# Swaps in a minibinder against a DUF5640 protein

The target was a DUF5640 domain-containing protein from Pseudomonadota.

Target sequence: MQERLERDAPLPTEMQGHWVDVDDPSTGLVVSGGEVTYSGQGVDYDYKLIGQADGAVTVSLKVNDESKDDTFQRSNITELVITPDGELHAYNVKFASQFARVSR

Starting binder sequence: SRELKLRVLRFLIRKLKANMGAHIGYMNDIIERLKQIPPGSPEARRLRADLKQAKRELAKMKRRLARLKRAYEEAAQ

Folding the sequences together gives this model.
Amino acid sequence: MQERLERDAPLPTEMQGHWVDVDDPSTGLVVSGGEVTYSGQGVDYDYKLIGQADGAVTVSLKVNDESKDDTFQRSNITELVITPDGELHAYNVKFASQFARVSR
Amino acid sequence: SRELKLRVLRFLIRKLKANMGAHIGYMNDIIERLKQIPPGSPEARRLRADLKQAKRELAKMKRRLARLKRAYEEAAQ
Repeated sequence: MQERLERDAPLPTEMQGHWVDVDDPSTGLVVSGGEVTYSGQGVDYDYKLIGQADGAVTVSLKVNDESKDDTFQRSNITELVITPDGELHAYNVKFASQFARVSR
Repeated sequence: SRELKLRVLRFLIRKLKANMGAHIGYMNDIIERLKQIPPGSPEARRLRADLKQAKRELAKMKRRLARLKRAYEEAAQ
């Protein structure tokens, strides 16, 4: 079962921080609290569904206005998945990308 | 554990396949819209460019799927 949380609630701790696409280092993903920024553009969502699937932690980003859902899904990351090994995967209708944490 | 790794990989494979299906639906929507508008219109030009990019993204998804399947096979040995 998924837990519904408002936008201002943080995404799971494991997802927080700065990430880069493993196949395109110029593409970044930043998770800071409840804010998700993909390639410098914030995802303008209303609420999130947090869950687990087979050991992975999942987040689905949602909008309240169902009439805008198609445009939202086409324009934004709508799902994130983090594995126990720390691999972050992000999905939208137009792409699926794997991210690695930026390390120092 | 090996069993946890296999469960996670099966989930990721299923998730990526579902995402690819949604992407194919997006591409089909572009194709259907293109049938309904003047070929020389600004919208038609934008949609053709979008379709070209969508084809490139599908190729990337196919490569990621192959990578996940290989990882599954390696973990299953």

All structures and binding verdicts here came from computation, and none from experiment.

## Contacts around target K94

Round 1 tried Y26I in the binder's first helix, and the design was predicted to bind about as well as its parent, the best design so far. The tyrosine had rested against target R74 and K94, whereas isoleucine met target F72. One patch of contact apparently paid for the other, and the swap was not kept.

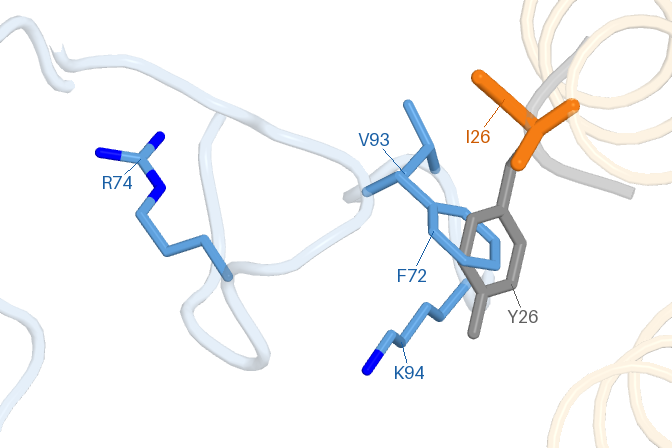
Y26I beside target F72, R74, V93 and K94, with the old side chain gray, the new one orange and target residues blue. Each close-up shows one of several predicted models, with close polar atoms joined by dashes; a bond that most other predictions lack is treated as absent in the text.

In round 2, E57V in the second helix came out level by the score. Glutamate had only grazed target K94 and F95. Valine settled against that phenylalanine, a reasonable nonpolar pairing that brought no clear benefit, so the parent stood.

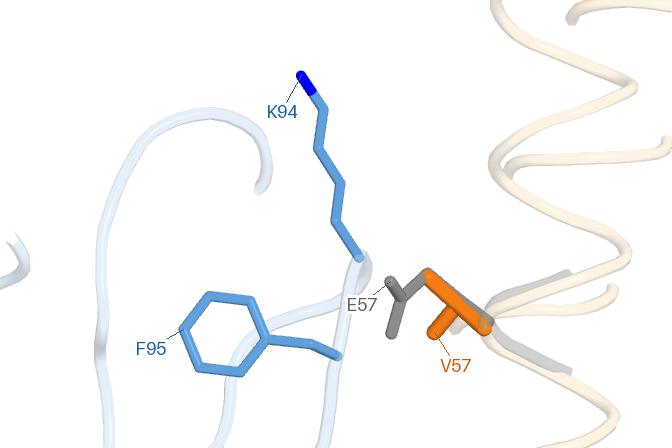
E57V with target K94 and F95.

## Contacts along the target's strands

Round 3 brought R64M, in the second helix, and the design was expected to be a stronger binder. Arginine had formed salt bridges with target D21 and D23 and a hydrogen bond to the backbone of target A96. Methionine gave these up and lay against target A96 and S97. Meanwhile binder K60 reached target D23 and hydrogen-bonded to target S97, and binder E57 met target F95. A flexible nonpolar side chain may suit this strand while leaving the nearby acids to the lysine. R64M was carried forward.

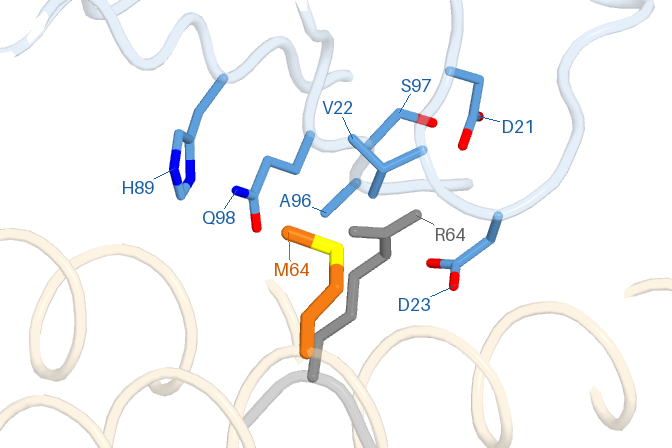
R64M among target D21, D23, A96 and S97.

Round 4 combined K15L/Y26E/M64N and was far inferior by the score. Binder L15 still touched target Y91 but lacked the lysine's salt bridge to target E79. Binder E26 paired with target R74 in place of the tyrosine's contact with target K94, and binder N64 held target S97 but not A96. Binder F11 also lost target A56 and T58. No single swap could be blamed.

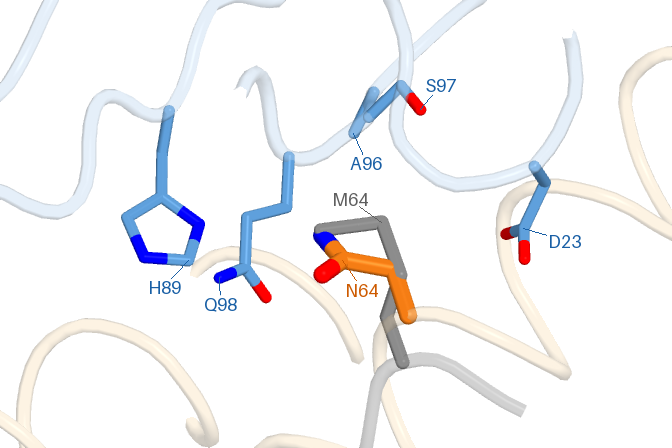
M64N near target A96, S97 and Q98.

With F11L, in round 5, the design was predicted to bind worse. From the first helix, the phenylalanine had spread across target A53, D54, A56, T58 and V81, while leucine reached only A53. This largely nonpolar patch seemed to need the breadth of the ring.

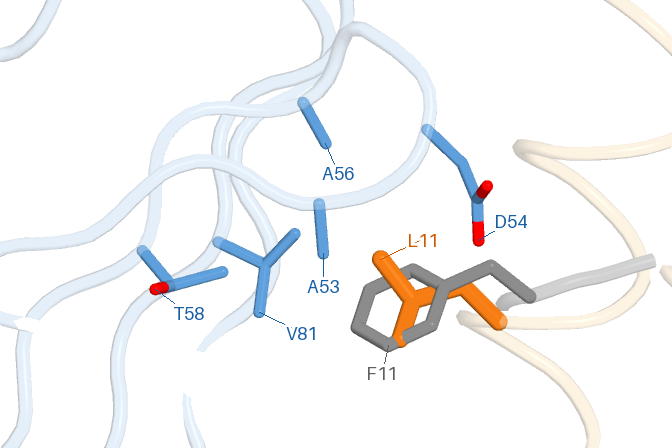
F11L facing target A53, D54, A56, T58 and V81.

## The target loop at V93 and K94

Round 6 introduced D50E in the second helix and was superior by the score. Aspartate had made no lasting contact with the target, but glutamate formed a salt bridge with target K94, probably because its extra methylene carried the charge within reach. Binder Y26 also gained target V93, and binder D29 paired with target R74. The parent now held D50E/R64M.

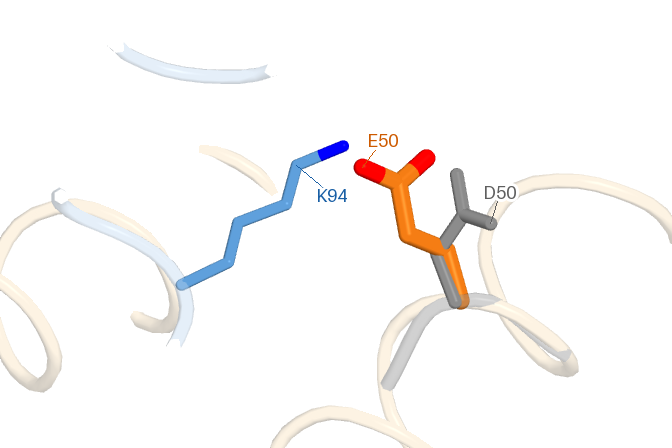
D50E beside target K94.

A22E, in round 7, was expected to give a weaker binder. Both side chains merely brushed target V93 from the first helix, so the direct contacts explained little. Among scattered gains and losses, binder H23 lost its hydrogen bond to the backbone of target V93, suggesting that the larger, charged neighbour disturbed the fit against this loop.

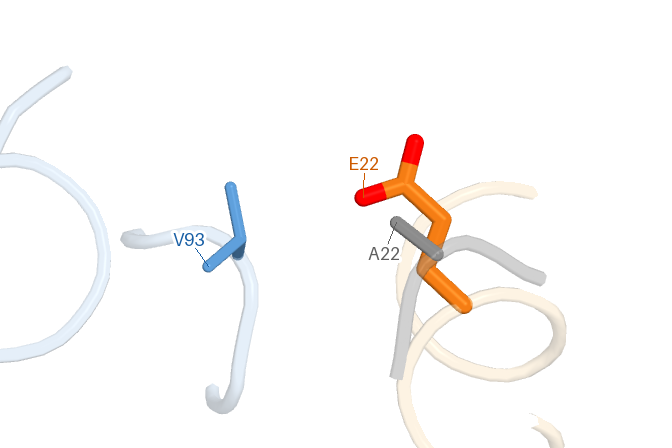
A22E next to target V93.

Round 8 tested Y26H, which was inferior by the score. Tyrosine had covered target R74, V93 and K94, while histidine scarcely reached R74. Binder N19 and H23 lost hydrogen bonds to the target backbone, and binder D29 lost its salt bridge. Since isoleucine had been tolerated in an earlier parent, the position probably needed nonpolar contact more than an aromatic ring as such.

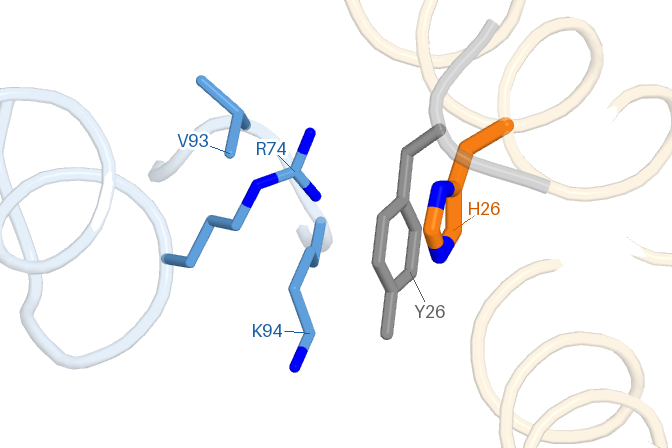
Y26H with target R74, V93 and K94.

## The first helix over target V81 and H89

In round 9, L12Y was predicted to bind far worse. Leucine had sat against target H89. The tyrosine variant could not be placed reliably, so its contacts offered no explanation, though the ring may have been too bulky for the space.

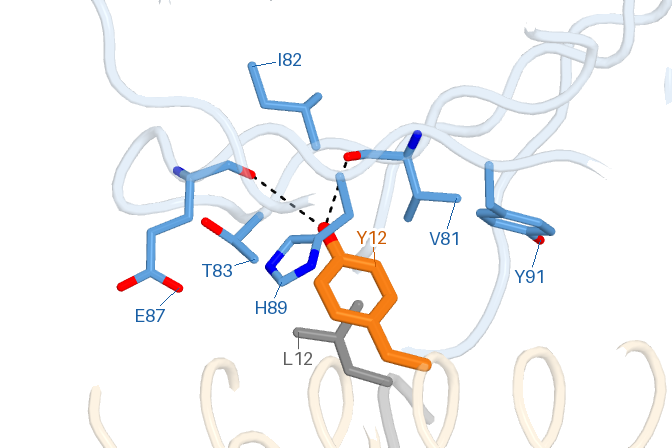
L12Y near target V81, T83, E87, H89 and Y91.

Round 10 made F11I/M64V/L68Q, and the result was expected to be a much weaker binder. Binder I11 retained only target D54 from the phenylalanine's broad footprint, and binder V64 kept target A96 but not S97. Binder Q68, like the leucine before it, hardly touched the target. Smaller side chains plausibly cost packing, and beta-branched ones are less comfortable in helices, but the swaps were not tested apart.

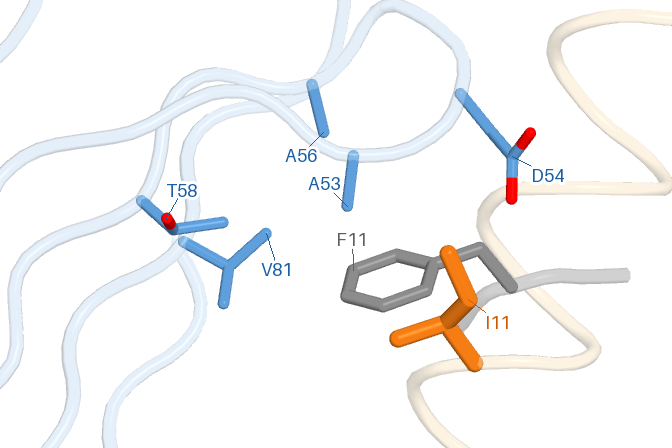
F11I facing target A53, D54, A56, T58 and V81.

Round 11 repeated F11L, now on the parent containing E50, and it was again inferior by the score. Leucine once more held only target A53. New contacts from binder L12 to target T83 and from binder K15 to target V81 apparently could not replace the ring.

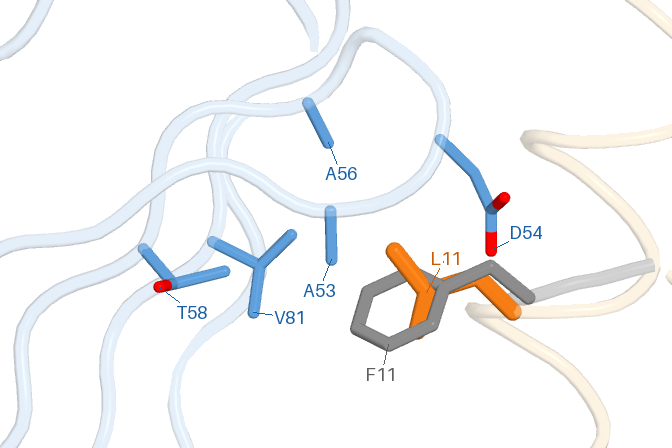
F11L alongside target A53, D54, A56, T58 and V81.

L12E followed in round 12 and was predicted to bind much worse. Glutamate stayed against target H89, as leucine had, and even added hydrogen bonds to target H89 and Y91. Stripping water from a carboxylate is costly, and those bonds probably did not repay it. Binder V8 and F11 also lost some of their earlier contacts.

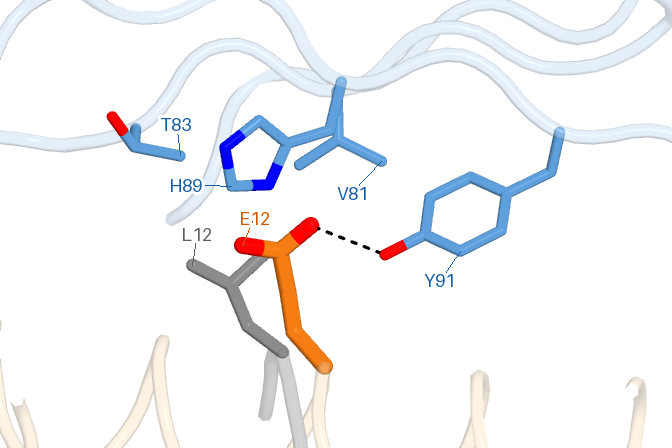
L12E among target V81, T83, H89 and Y91.

## The target stretch from Y91 to S97

Round 13 joined L4P/N19L/R67L and was far inferior by the score. Binder P4 lost the leucine's contact with target P84, and proline can also distort a helix. Binder L19 lay against target Y91, V93 and A96 but could not make the asparagine's hydrogen bonds to the backbone of target N92 and F95. Binder L67 gave up a salt bridge with target D23. Any of these losses could have contributed.

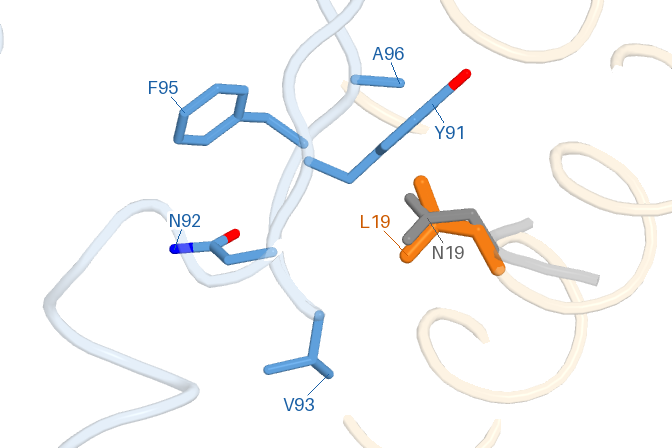
N19L beside target Y91, N92, V93, F95 and A96.

In round 14, N19H/A22E/P42D was expected to yield a weaker binder. Binder H19 preserved the hydrogen bonds to the backbone of target N92 and F95 and touched more of that stretch, while binder E22 and D42 made no stable target contact. The contacts did not explain the decline. A22E had already been unfavorable alone, so the worth of the histidine stayed open.

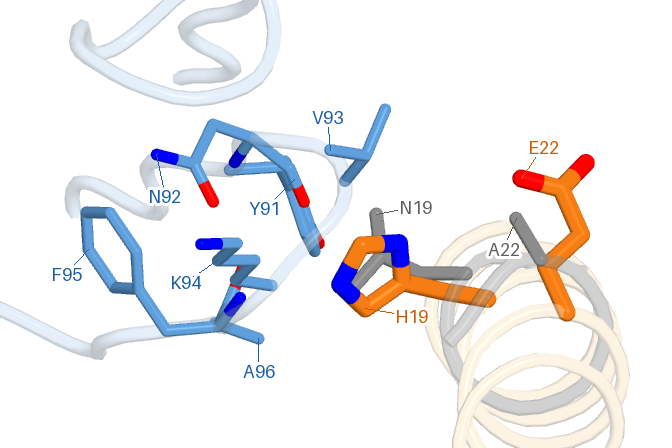
N19H and A22E along target Y91 to A96.

Round 15 restored the starting arginine with M64R, and the design was predicted to bind far worse. Binder R64 recovered its salt bridges to target D21 and D23, but binder K60 lost its own bridge to target D21, its contact with target D23 and its hydrogen bond to target S97. Together with round 3, this suggested that the two basic residues competed for one acidic site, whereas methionine and lysine could divide the surface between them.

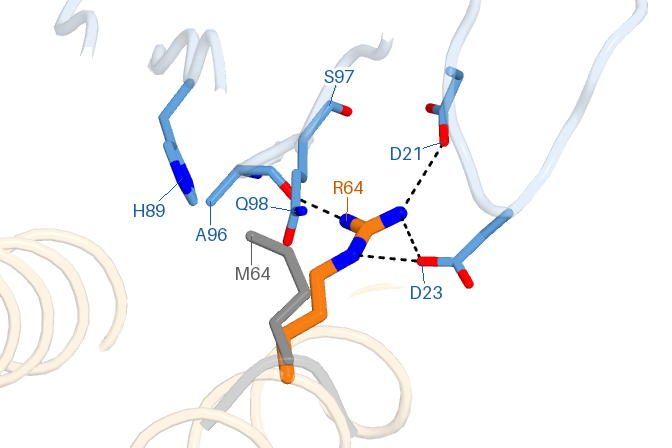
M64R among target D21, D23, A96 and S97.

## The two ends of the first helix

I31V, in round 16, left the design essentially unchanged by the score. Neither side chain engaged the target steadily, consistent with the small trim making little difference. The parent kept its isoleucine.

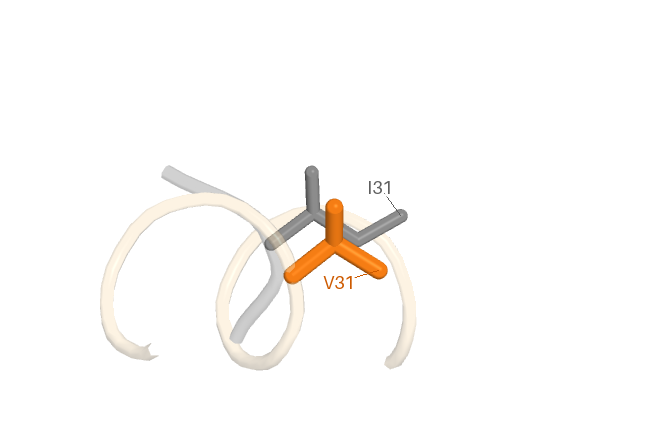
I31V, with no target residue close enough to be drawn.

Round 17 combined V8A/D29H/I37V and was predicted to bind better. Binder A8 kept target T83 while releasing target G55 and P84. Binder H29 leaned on target F72 in place of the aspartate's salt bridge to target R74, and binder V37, in a loop, had no steady target contact. Binder L12 gained target V81 and T83, and binder Y26 shifted from target R74 to F72, although binder E50 lost its bridge to target K94. This round could not divide the credit, and all three swaps entered the parent.

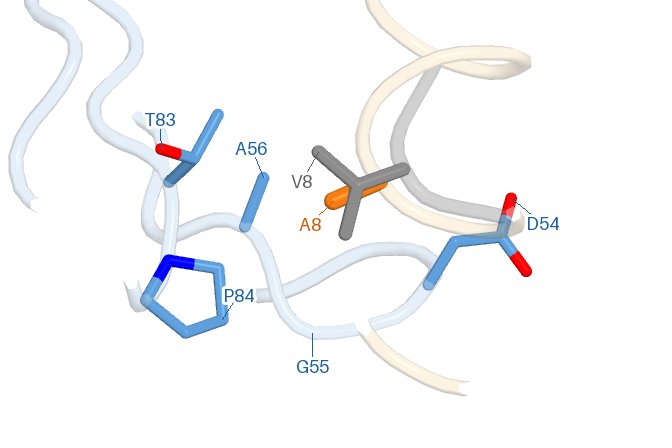
V8A near target G55, T83 and P84.

Round 18 tested H29D alone, and the design was expected to be a much weaker binder. The salt bridge to target R74 returned, but binder positions 26 and 29 both lost target F72, and binder M61 lost target A96. Histidine therefore mattered in this parent, probably because gathering rings around target F72 was worth more than the charge pair. The separate effects of V8A and I37V remained unknown.

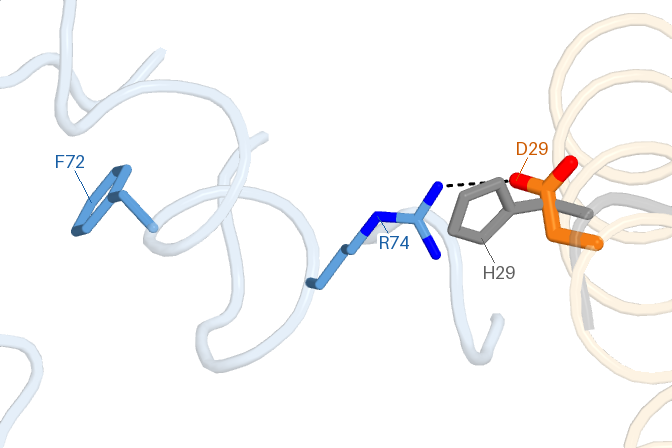
H29D with target F72 and R74.

## The whole interface

The best design came from round 17 and carried V8A/D29H/I37V/D50E/R64M. It was predicted to bind far better than the start, with a confidently modelled interface.

Final binder sequence: SRELKLRALRFLIRKLKANMGAHIGYMNHIIERLKQVPPGSPEARRLRAELKQAKRELAKMKRMLARLKRAYEEAAQ

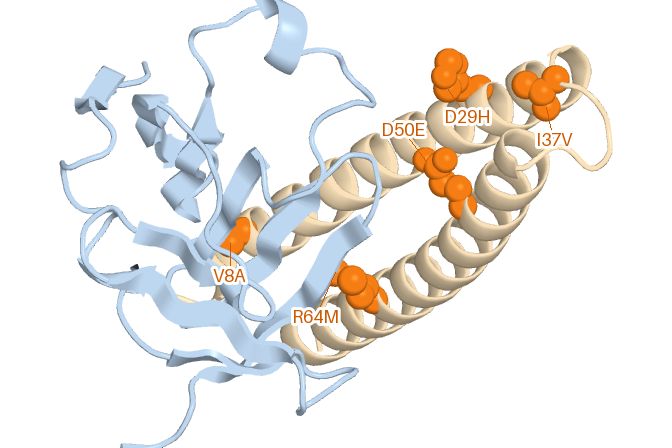
The final complex, with the target pale blue, the binder pale orange and side chains that differ from the start as orange spheres.

The predictions favored nonpolar side chains laid across the target's strands: a broad ring at binder F11 over target A53, A56, T58 and V81, leucine at binder 12 against target V81, T83 and H89, and methionine at binder 64 along target A96 to Q98. Around target F72, they favored the rings of binder Y26 and H29.

Polar contacts completed the favored interface, although none of these residues was swapped alone. Binder K15 paired with target E79, binder K60 and R67 with target D21 and D23 respectively, and binder N19 and H23 hydrogen-bonded to the target backbone at N92, V93 and F95.

On the binder, the predictions argued against shrinking F11, placing tyrosine or glutamate at 12, and using glutamate at 22 or histidine at 26. They also disfavored arginine at 64 and aspartate at 29, whose salt bridges appeared to cost more in packing and neighbouring contacts than they returned.